Client: I need a binder for a phospholipase A2 from Gamasina, and the chosen surface looks awkward: greasy and charged at once. What does it ask for chemically?

Consultant: Two things side by side. A target helix offers a nonpolar strip (Ile105, Met108, Val112, Val116, Leu117), which calls for matching nonpolar side chains. Around it sit positive charges (Arg104, Arg107, Lys38, Arg41) and polar groups such as Asn115, which call for acids or hydrogen-bonding partners. Everything said here about structure or outcome comes from a model's prediction; none of it is a laboratory measurement.

Client: These are the two chains. The parent sequence means the best design so far, beginning with this minibinder.
Target: MRQVYLLSLLVFLAVVAAQSEGRQGSWYIFPGTKWCGKGNRAKNYDDLGEADDTDRCCRAHDKAPGGIKSGQTVHNITNKFKYTIKTCAADEEFRQCLKNVDSRISRMVGTVFFNVLKAKCYAHGQPQACEKKSWSGCERYYTLQNFPEGWHLYESPHF
Starting binder: MSMMQMLLMQLKMLTKMLKEEKDEKMKEQLKEQIMKVLARIIKKYVSKELGDEAAEAIDEEDIMKQLAANGIDSEDDLAGFGDLDFDFDDDQ

This is the structural model for those sequences.
């Protein structure tokens, strides 16, 4: 078991070679998938886990253009989270993809990403403010109609 | 053995027991225990993604409610989580 650290590292590097994945990523890939989570465990683009329909949703989300990596500043948004902030369009396509699959795995992935992690996304639009707060964060947002469009963070709808 | 590895072993054991159980009262108890183990697994994932403080702020019962709201509470769904291929990493 301990002698397999090198093999585990080689498999890890092979799985994420195209994505330059760091140490904080791939061991938290959701079981039964290769693409659902931080980074990926896929050997190549065509490599999917047993939950292949769900995994296609995650792969498409990972490959979607854009993104603000942890610690990066893009569009005057500094990503202080540990995950990559995707565009709101990419997150919405992901949410709909998972809803369309409607399997135990897709529902689990959607629940964790949107309802538990409450992942943020970015888009160009008018800013939002919190209408209703709870002890766990903002429950409802509203658009500030008197403010110009710009690049902002948003919270996607719940799954 | 890490905490995640222990939780995943518990999940596999409980789901196997659920598949073999015939007593409806025992099945309900097994389903509740599986939901608790899933919530703990998710909490560990949140800790890795958002940090320990954020994970500690999330109540296991709230996670269980979110799972149930999305239909992850049936015998078939819960039993199926034990069939997933798990890669355990022993690098800690």
């Amino acid at each position: 078991m301990r002698q397999v650290y090198l093999l585990s590292l080689l498999v890890f590097l092979a799985v994420v070679a195209a994505q330059s994945e760091g140490r904080q990523g791939s061991w938290y890939i959701f079981p039964g998938t290769k693409w659902c989570g931080k980074g990926n465990r896929a050997k190549n683009y065509d490599d999917l886990g047993e939950a292949d329909d769900t995994d296609r949703c995650c792969r498409a989300h990972d490959k979607a253009p854009g993104g603000i990596k942890s610690g990066q500043t893009v569009h005057n948004i500094t990503n202080k989270f540990k995950y990559t902030i995707k565009t709101c369009a990419a997150d919405e396509e992901f949410r709909q993809c998972l809803k369309n699959v409607d399997s135990r795995i897709s529902r689990m992935v959607g629940t964790v990403f949107f309802n538990v992690l409450k992942a943020k996304c970015y888009a160009h639009g008018q800013p939002q403010a919190c209408e209703k707060k709870s002890w766990s964060g903002c429950e409802r947002y509203y658009t500030l109609q008197n403010f110009p469009e710009g690049w902002h963070l948003y919270e996607s709808p719940h799954f | 053995m890490s905490m995640m590895q222990m939780l995943l072993m518990q999940l596999k054991m409980l789901t196997k027991m659920l598949k073999e159980e015939k007593d409806e009262k025992m099945k309900e108890q097994l389903k509740e225990q599986i939901m608790k183990v899933l919530a703990r697994i998710i909490k560990k994932y949140v800790s890795k993604e958002l940090g320990d403080e954020a994970a500690e702020a999330i109540d296991e019962e709230d996670i269980m409610k979110q799972l149930a709201a999305n239909g992850i509470d049936s015998e078939d769904d819960l039993a199926g989580f034990g069939d997933l291929d798990f890669d355990f990493d022993d690098d800690q």

Client: First, N70Y/I72L. Binder Asn70 hydrogen-bonds to target Thr111, makes a backbone hydrogen bond to Arg107 and lies against Phe159; binder Ile72 covers Arg107 and Met108. Quick sanity check: gain, loss, or wash?

Consultant: Loss, and a large one by prediction, so the parent sequence stays. The model can't place the mutant reliably, so no new contacts can be read. Perhaps the bulky Tyr cannot replace a small amide here, but the two mutations aren't separated.

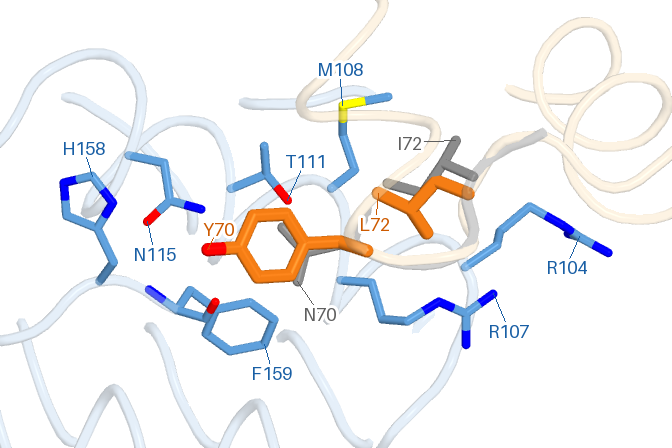
Close-up of N70Y/I72L near target Arg107, Met108, Thr111 and Phe159, with the old side chains in gray, the new ones in orange and the target's residues in blue. In every panel, a dashed line is a polar contact in that particular model; the description keeps to bonds found in a majority of the models.

Client: Next, I42V/K48E. Binder Ile42 sits on target Met108, Val112 and Val116, and binder Lys48 on Trp27 and Tyr28. Does this mutant bind less well than the parent sequence?

Consultant: No, about as well, by prediction; the parent sequence is kept. Val42 gives up Met108 but holds both valines. Glu48 keeps its aromatic neighbors and adds a salt bridge to target Lys38. Small losses and gains may simply cancel.

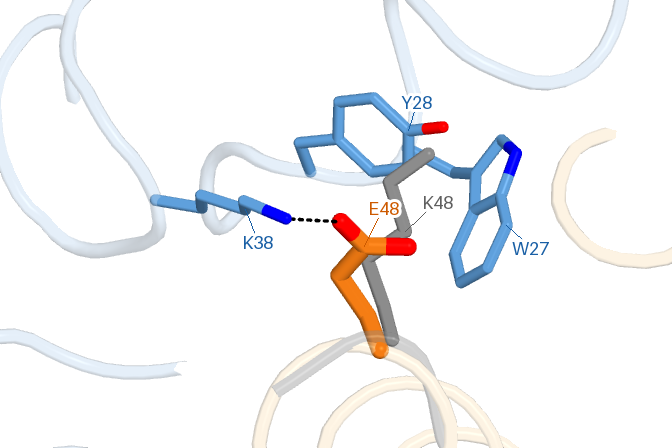
Close-up of K48E near target Trp27, Tyr28 and Lys38.

Client: Then G51A/Q66E. Binder Gly51 only brushes target Lys82, while binder Gln66 hydrogen-bonds to Asn115. Does the pair reduce binding?

Consultant: Yes, the model expects a large reduction, and the parent sequence stands. Again there is no trustworthy pose. One possible reason is that Glu puts a negative charge where a neutral amide was paired with Asn115, though G51A could contribute.

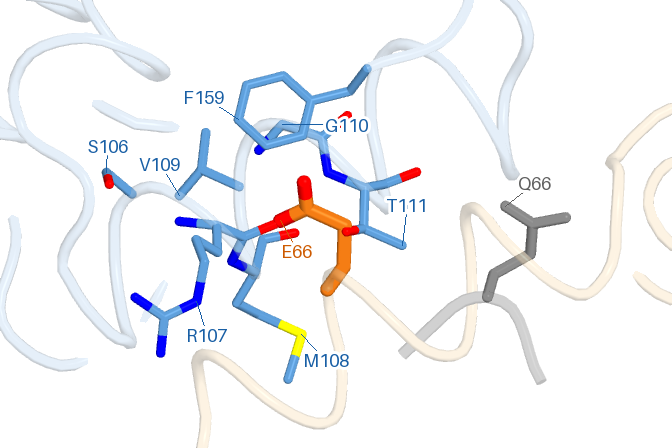
Close-up of Q66E near target Arg107, Met108 and Thr111.

Client: What's the binding verdict on I42D/L84R? Binder Ile42 rests on the Met108, Val112 and Val116 strip, and binder Leu84 on target Ile105.

Consultant: Unfavorable: much weaker predicted binding, so neither mutation is kept. The mutant has no dependable pose. Both mutations put a charge against nonpolar target side chains, which likely costs binding.

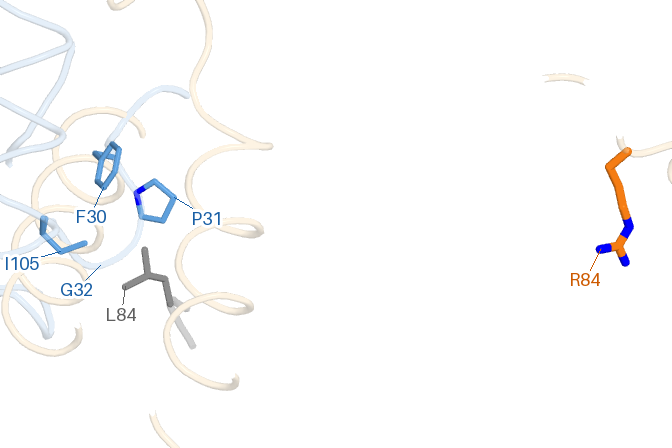
Close-up of L84R near target Pro31 and Ile105.

Client: Now E49A/Q66G. Binder Glu49 lies along target Lys38, and Gln66 has its hydrogen bond to Asn115. If this mutant were built, would it beat the parent sequence?

Consultant: Probably not; it is predicted to fall short, and the parent sequence remains. Ala49 makes a backbone hydrogen bond to Lys38, but Gly66 merely grazes Thr111. Both side chains are cut back, which probably leaves less to hold the target.

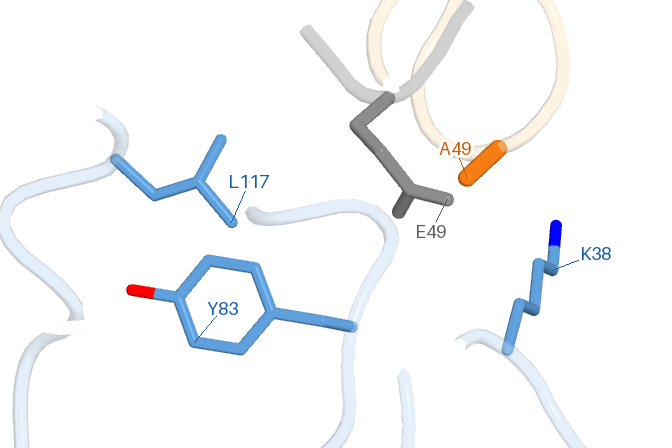
Close-up of E49A near target Lys38, Tyr83 and Leu117.

Client: E49M/F81Y changes position 49 differently. Glu49 again starts on target Lys38; binder Phe81 covers Arg104, Ile105 and Met108. Is the effect on affinity positive, negative, or null?

Consultant: Positive, by prediction, so both mutations are carried forward in a new parent sequence. Met49 still lies on Lys38. Tyr81 stays on Arg104 and Met108, loses Ile105, and its side chain hydrogen-bonds to the backbone of Arg104. That added polar contact on a retained ring may help, but the credit can't be divided.

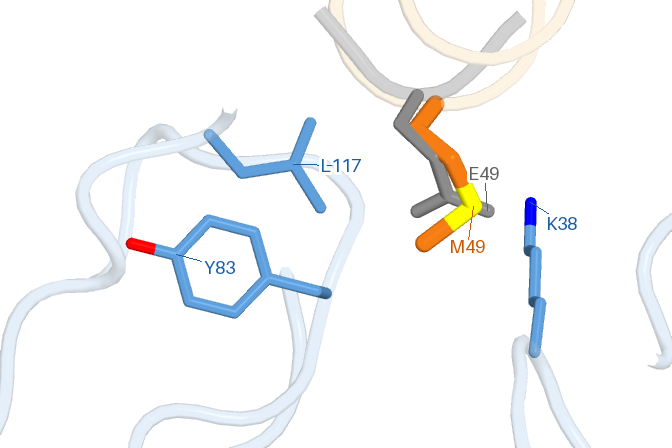
Close-up of E49M near target Lys38, Tyr83 and Leu117.

Client: From that parent, Y81K/F86H. Tyr81 has the contacts you just described, and binder Phe86 sits on target Pro31. Gain, loss, or wash?

Consultant: Loss, again a large predicted one; the parent sequence stays. The pose shifts, and neither new residue keeps a steady target contact. Leu67 also loses Met108, Asp77 its salt bridge to Arg107, and Leu84 its contact with Pro31. Lys81 would bring positive charge toward Arg104, a plausible source of repulsion.

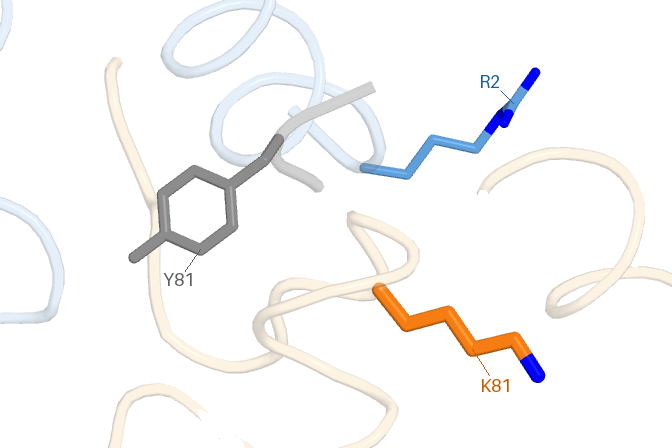
Close-up of Y81K, with target Arg2 drawn.

Client: L38Y/A57S next. Binder Leu38 packs against target Met108, and binder Ala57 just grazes Trp135. Does it bind less well than the parent sequence?

Consultant: Yes, less well, by prediction, so neither mutation is adopted. Tyr38 remains on Met108, Ser57 loses its slight touch, and Met49 and Leu50 even gain contacts. The contacts don't explain the drop.

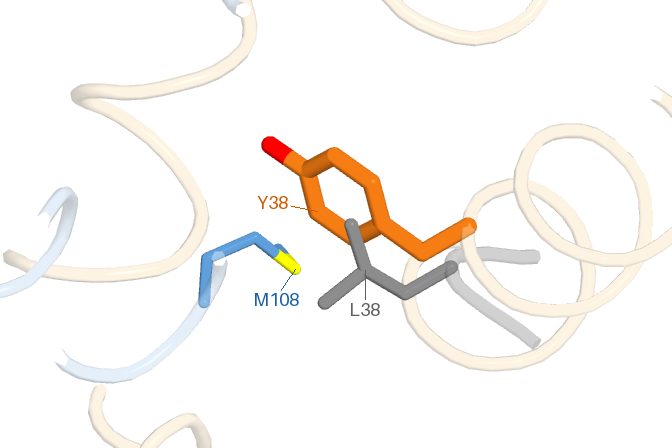
Close-up of L38Y near target Met108.

Client: Does D59E/D62Q reduce binding? Binder Asp59 has no steady target contact, and Asp62 only skims Trp135.

Consultant: No, predicted binding holds, and the parent sequence is retained. Glu59 now grazes Trp135 and Gln62 lies against it. These contacts look peripheral, so they may count for little.

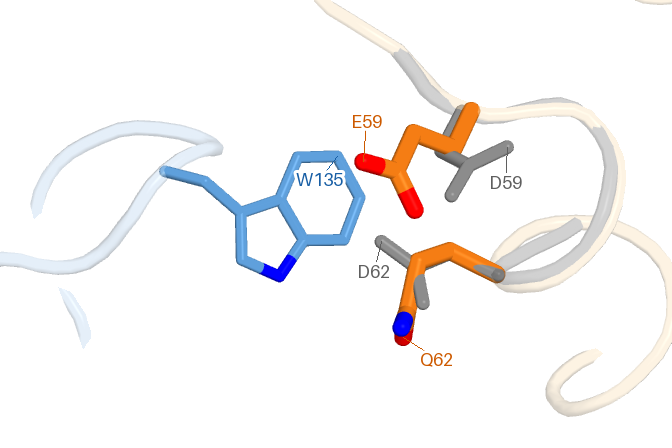
Close-up of D59E/D62Q near target Trp135.

Client: And the verdict on M49L/G80V? Binder Met49 lies on target Lys38, and Gly80 lightly touches Arg104.

Consultant: Unfavorable: weaker predicted binding, with no change to the parent sequence. Yet Leu49 reaches both Lys38 and Leu117, Val80 packs on Arg104, and Asp77 gains a salt bridge to Arg104. The contact picture looks richer, so it doesn't account for the result.

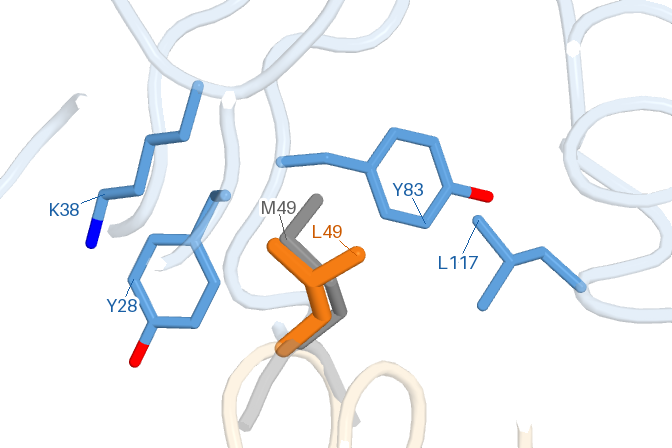
Close-up of M49L near target Tyr28, Lys38, Tyr83 and Leu117.

Client: Suppose I72V/F86L were built. Ile72 covers target Arg107 and Met108; Phe86 covers Pro31. Would it beat the parent sequence?

Consultant: Probably not; the model has it falling short, so the parent sequence holds. Val72 keeps Arg107 but loses Met108, and Leu86 has no steady contact. Both replacements are smaller, which may leave gaps.

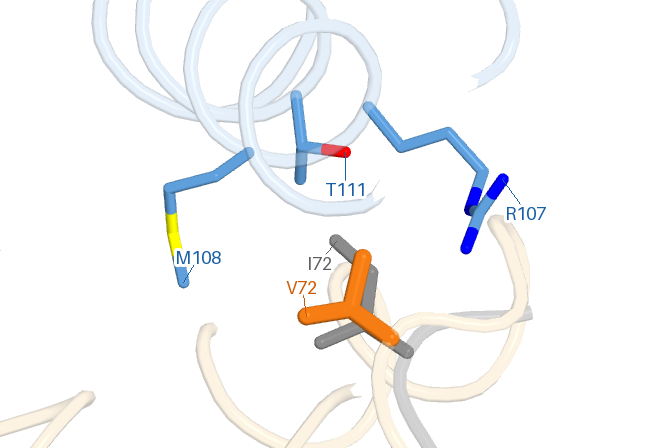
Close-up of I72V near target Arg107, Met108 and Thr111.

Client: L67W/D85L: binder Leu67 sits on target Met108, and Asp85 barely meets Pro31. Positive, negative, or null for affinity?

Consultant: Negative, and strongly so in the prediction; the parent sequence stays. Trp67 spans Met108 and Thr111, and Leu85 reaches Pro31 and Met108, but the pose shifts. Leu38 loses Met108, and Asn70 loses Arg107 and Phe159. The large Trp may be pushing its neighbors out of place.

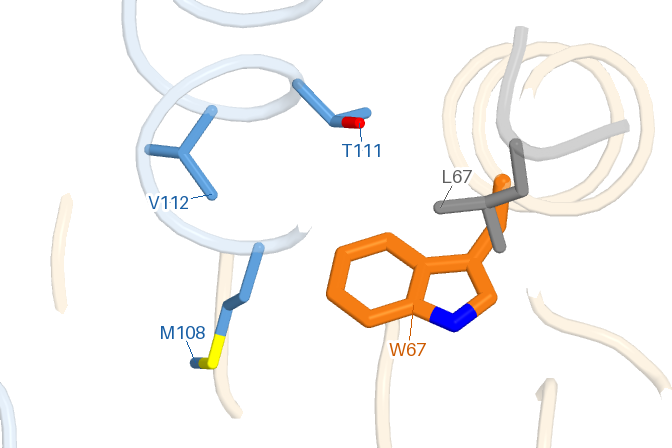
Close-up of L67W near target Met108, Thr111 and Val112.

Client: Position 70 again, as N70Y/D77N. Asn70 has its original contacts with Arg107, Thr111 and Phe159; binder Asp77 packs on target Arg104 and salt-bridges Arg107. Gain, loss, or wash?

Consultant: Loss, large by prediction, and neither mutation is kept. Here Tyr70 does have a pose: it hydrogen-bonds to Asn115 and touches Phe159. Asn77 replaces the salt bridge with a hydrogen bond to Arg107, and the whole pose shifts. Losing a negative charge beside two arginines probably hurts, though Tyr70 may share the blame.

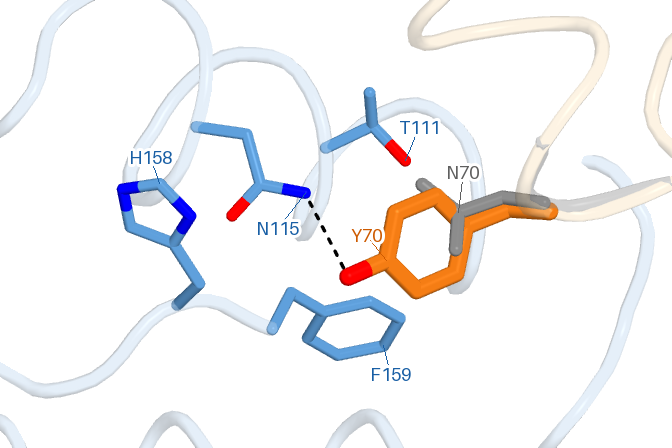
Close-up of N70Y near target Thr111, Asn115 and Phe159.

Client: M49N/Q66M touches two familiar positions: Met49 on target Lys38, Gln66 hydrogen-bonded to Asn115. Does it bind less well than the parent sequence?

Consultant: Yes, far less well, as modelled, so the parent sequence is unchanged. Asn49 only skims Lys82 and Leu117. Met66 packs on Asn115 and Val116 without the hydrogen bond, and Asn70 loses its backbone bond to Arg107. Met cannot replace the amide's polar pairing, a likely part of the cost.

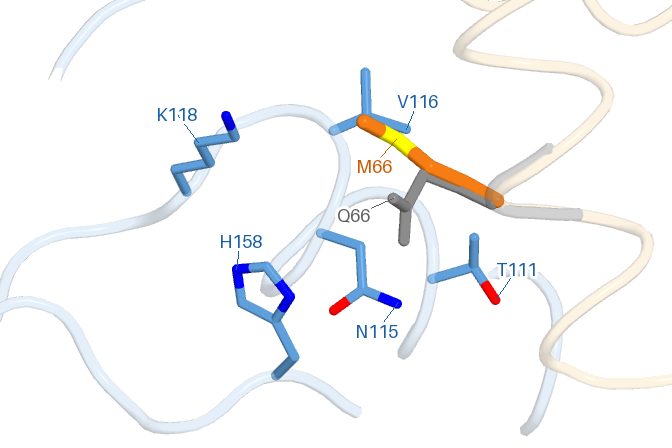
Close-up of Q66M near target Asn115, Val116 and Lys118.

Client: A57P/I58M, then. Ala57 grazes target Trp135, and binder Ile58 barely meets Val116. Does it reduce binding?

Consultant: No, it is predicted to increase it, and both mutations join the parent sequence. Met58 now packs on Val116, as does Val46, while Pro57 has no steady contact. Leu50 trades Tyr83 for Phe81 of the target, and Asn70 loses Phe159. The longer, flexible Met may cover the valine better, but Pro57's share is unknown.

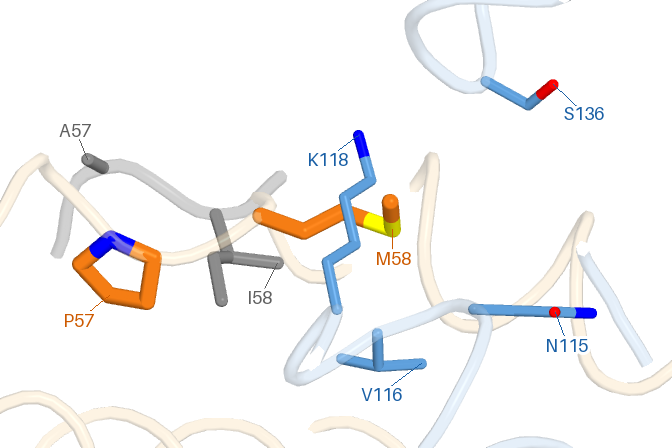
Close-up of A57P/I58M near target Asn115, Val116 and Ser136.

Client: So which design finishes best?

Consultant: That last mutant, carrying E49M/F81Y/A57P/I58M. It is predicted to bind far better than the starting binder, with a confident modelled interface.
Final binder: MSMMQMLLMQLKMLTKMLKEEKDEKMKEQLKEQIMKVLARIIKKYVSKMLGDEAAEPMDEEDIMKQLAANGIDSEDDLAGYGDLDFDFDDDQ

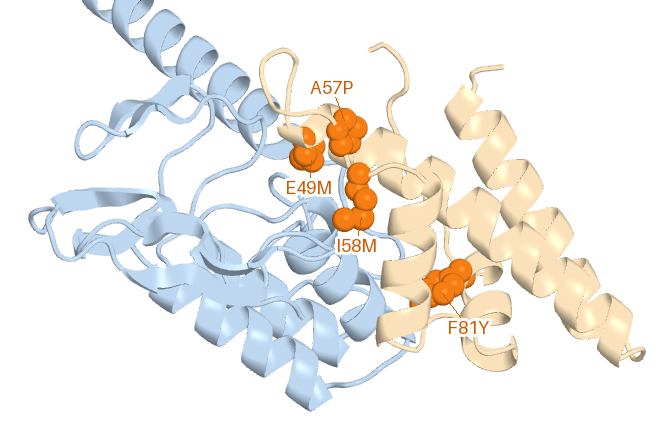
The whole final complex, with the target in pale blue, the binder in pale orange and the side chains that differ from the start as orange spheres.

Client: What does this target want from a binder, then?

Consultant: The predictions favor a nonpolar core flanked by specific polar contacts. Because mutations come in pairs, each lesson is a lean, not a proof.

Against the target's Met108, Val112 and Val116, keep binder positions 38, 42, 67 and 72 aliphatic. Val is tolerated at 42, but Asp there, Tyr at 38, Trp at 67 and either Leu or Val at 72 all appear in weaker mutants. Met58 suits Val116, in company with Pro57.

At 49, beside Lys38, Met is the favored choice; Ala, Leu and Asn all sit in losing pairs. At 81, an aromatic ring is favored, with Tyr adding a hydrogen bond to Arg104's backbone; Lys looks poor. Phe86 is worth keeping on Pro31, since His and Leu both lose that contact.

Keep the polar anchors: Gln66 for Asn115, Asn70 for Thr111, and Asp77 for Arg107. Every replacement tried at these three belongs to a weaker mutant. Positions 48, 59 and 62 look more forgiving.

Above all, avoid charges against the nonpolar strip, added positive charge near Arg104, and oversized rings where a small side chain already fits. And don't just count contacts: some mutants gain them and are still predicted to bind less well.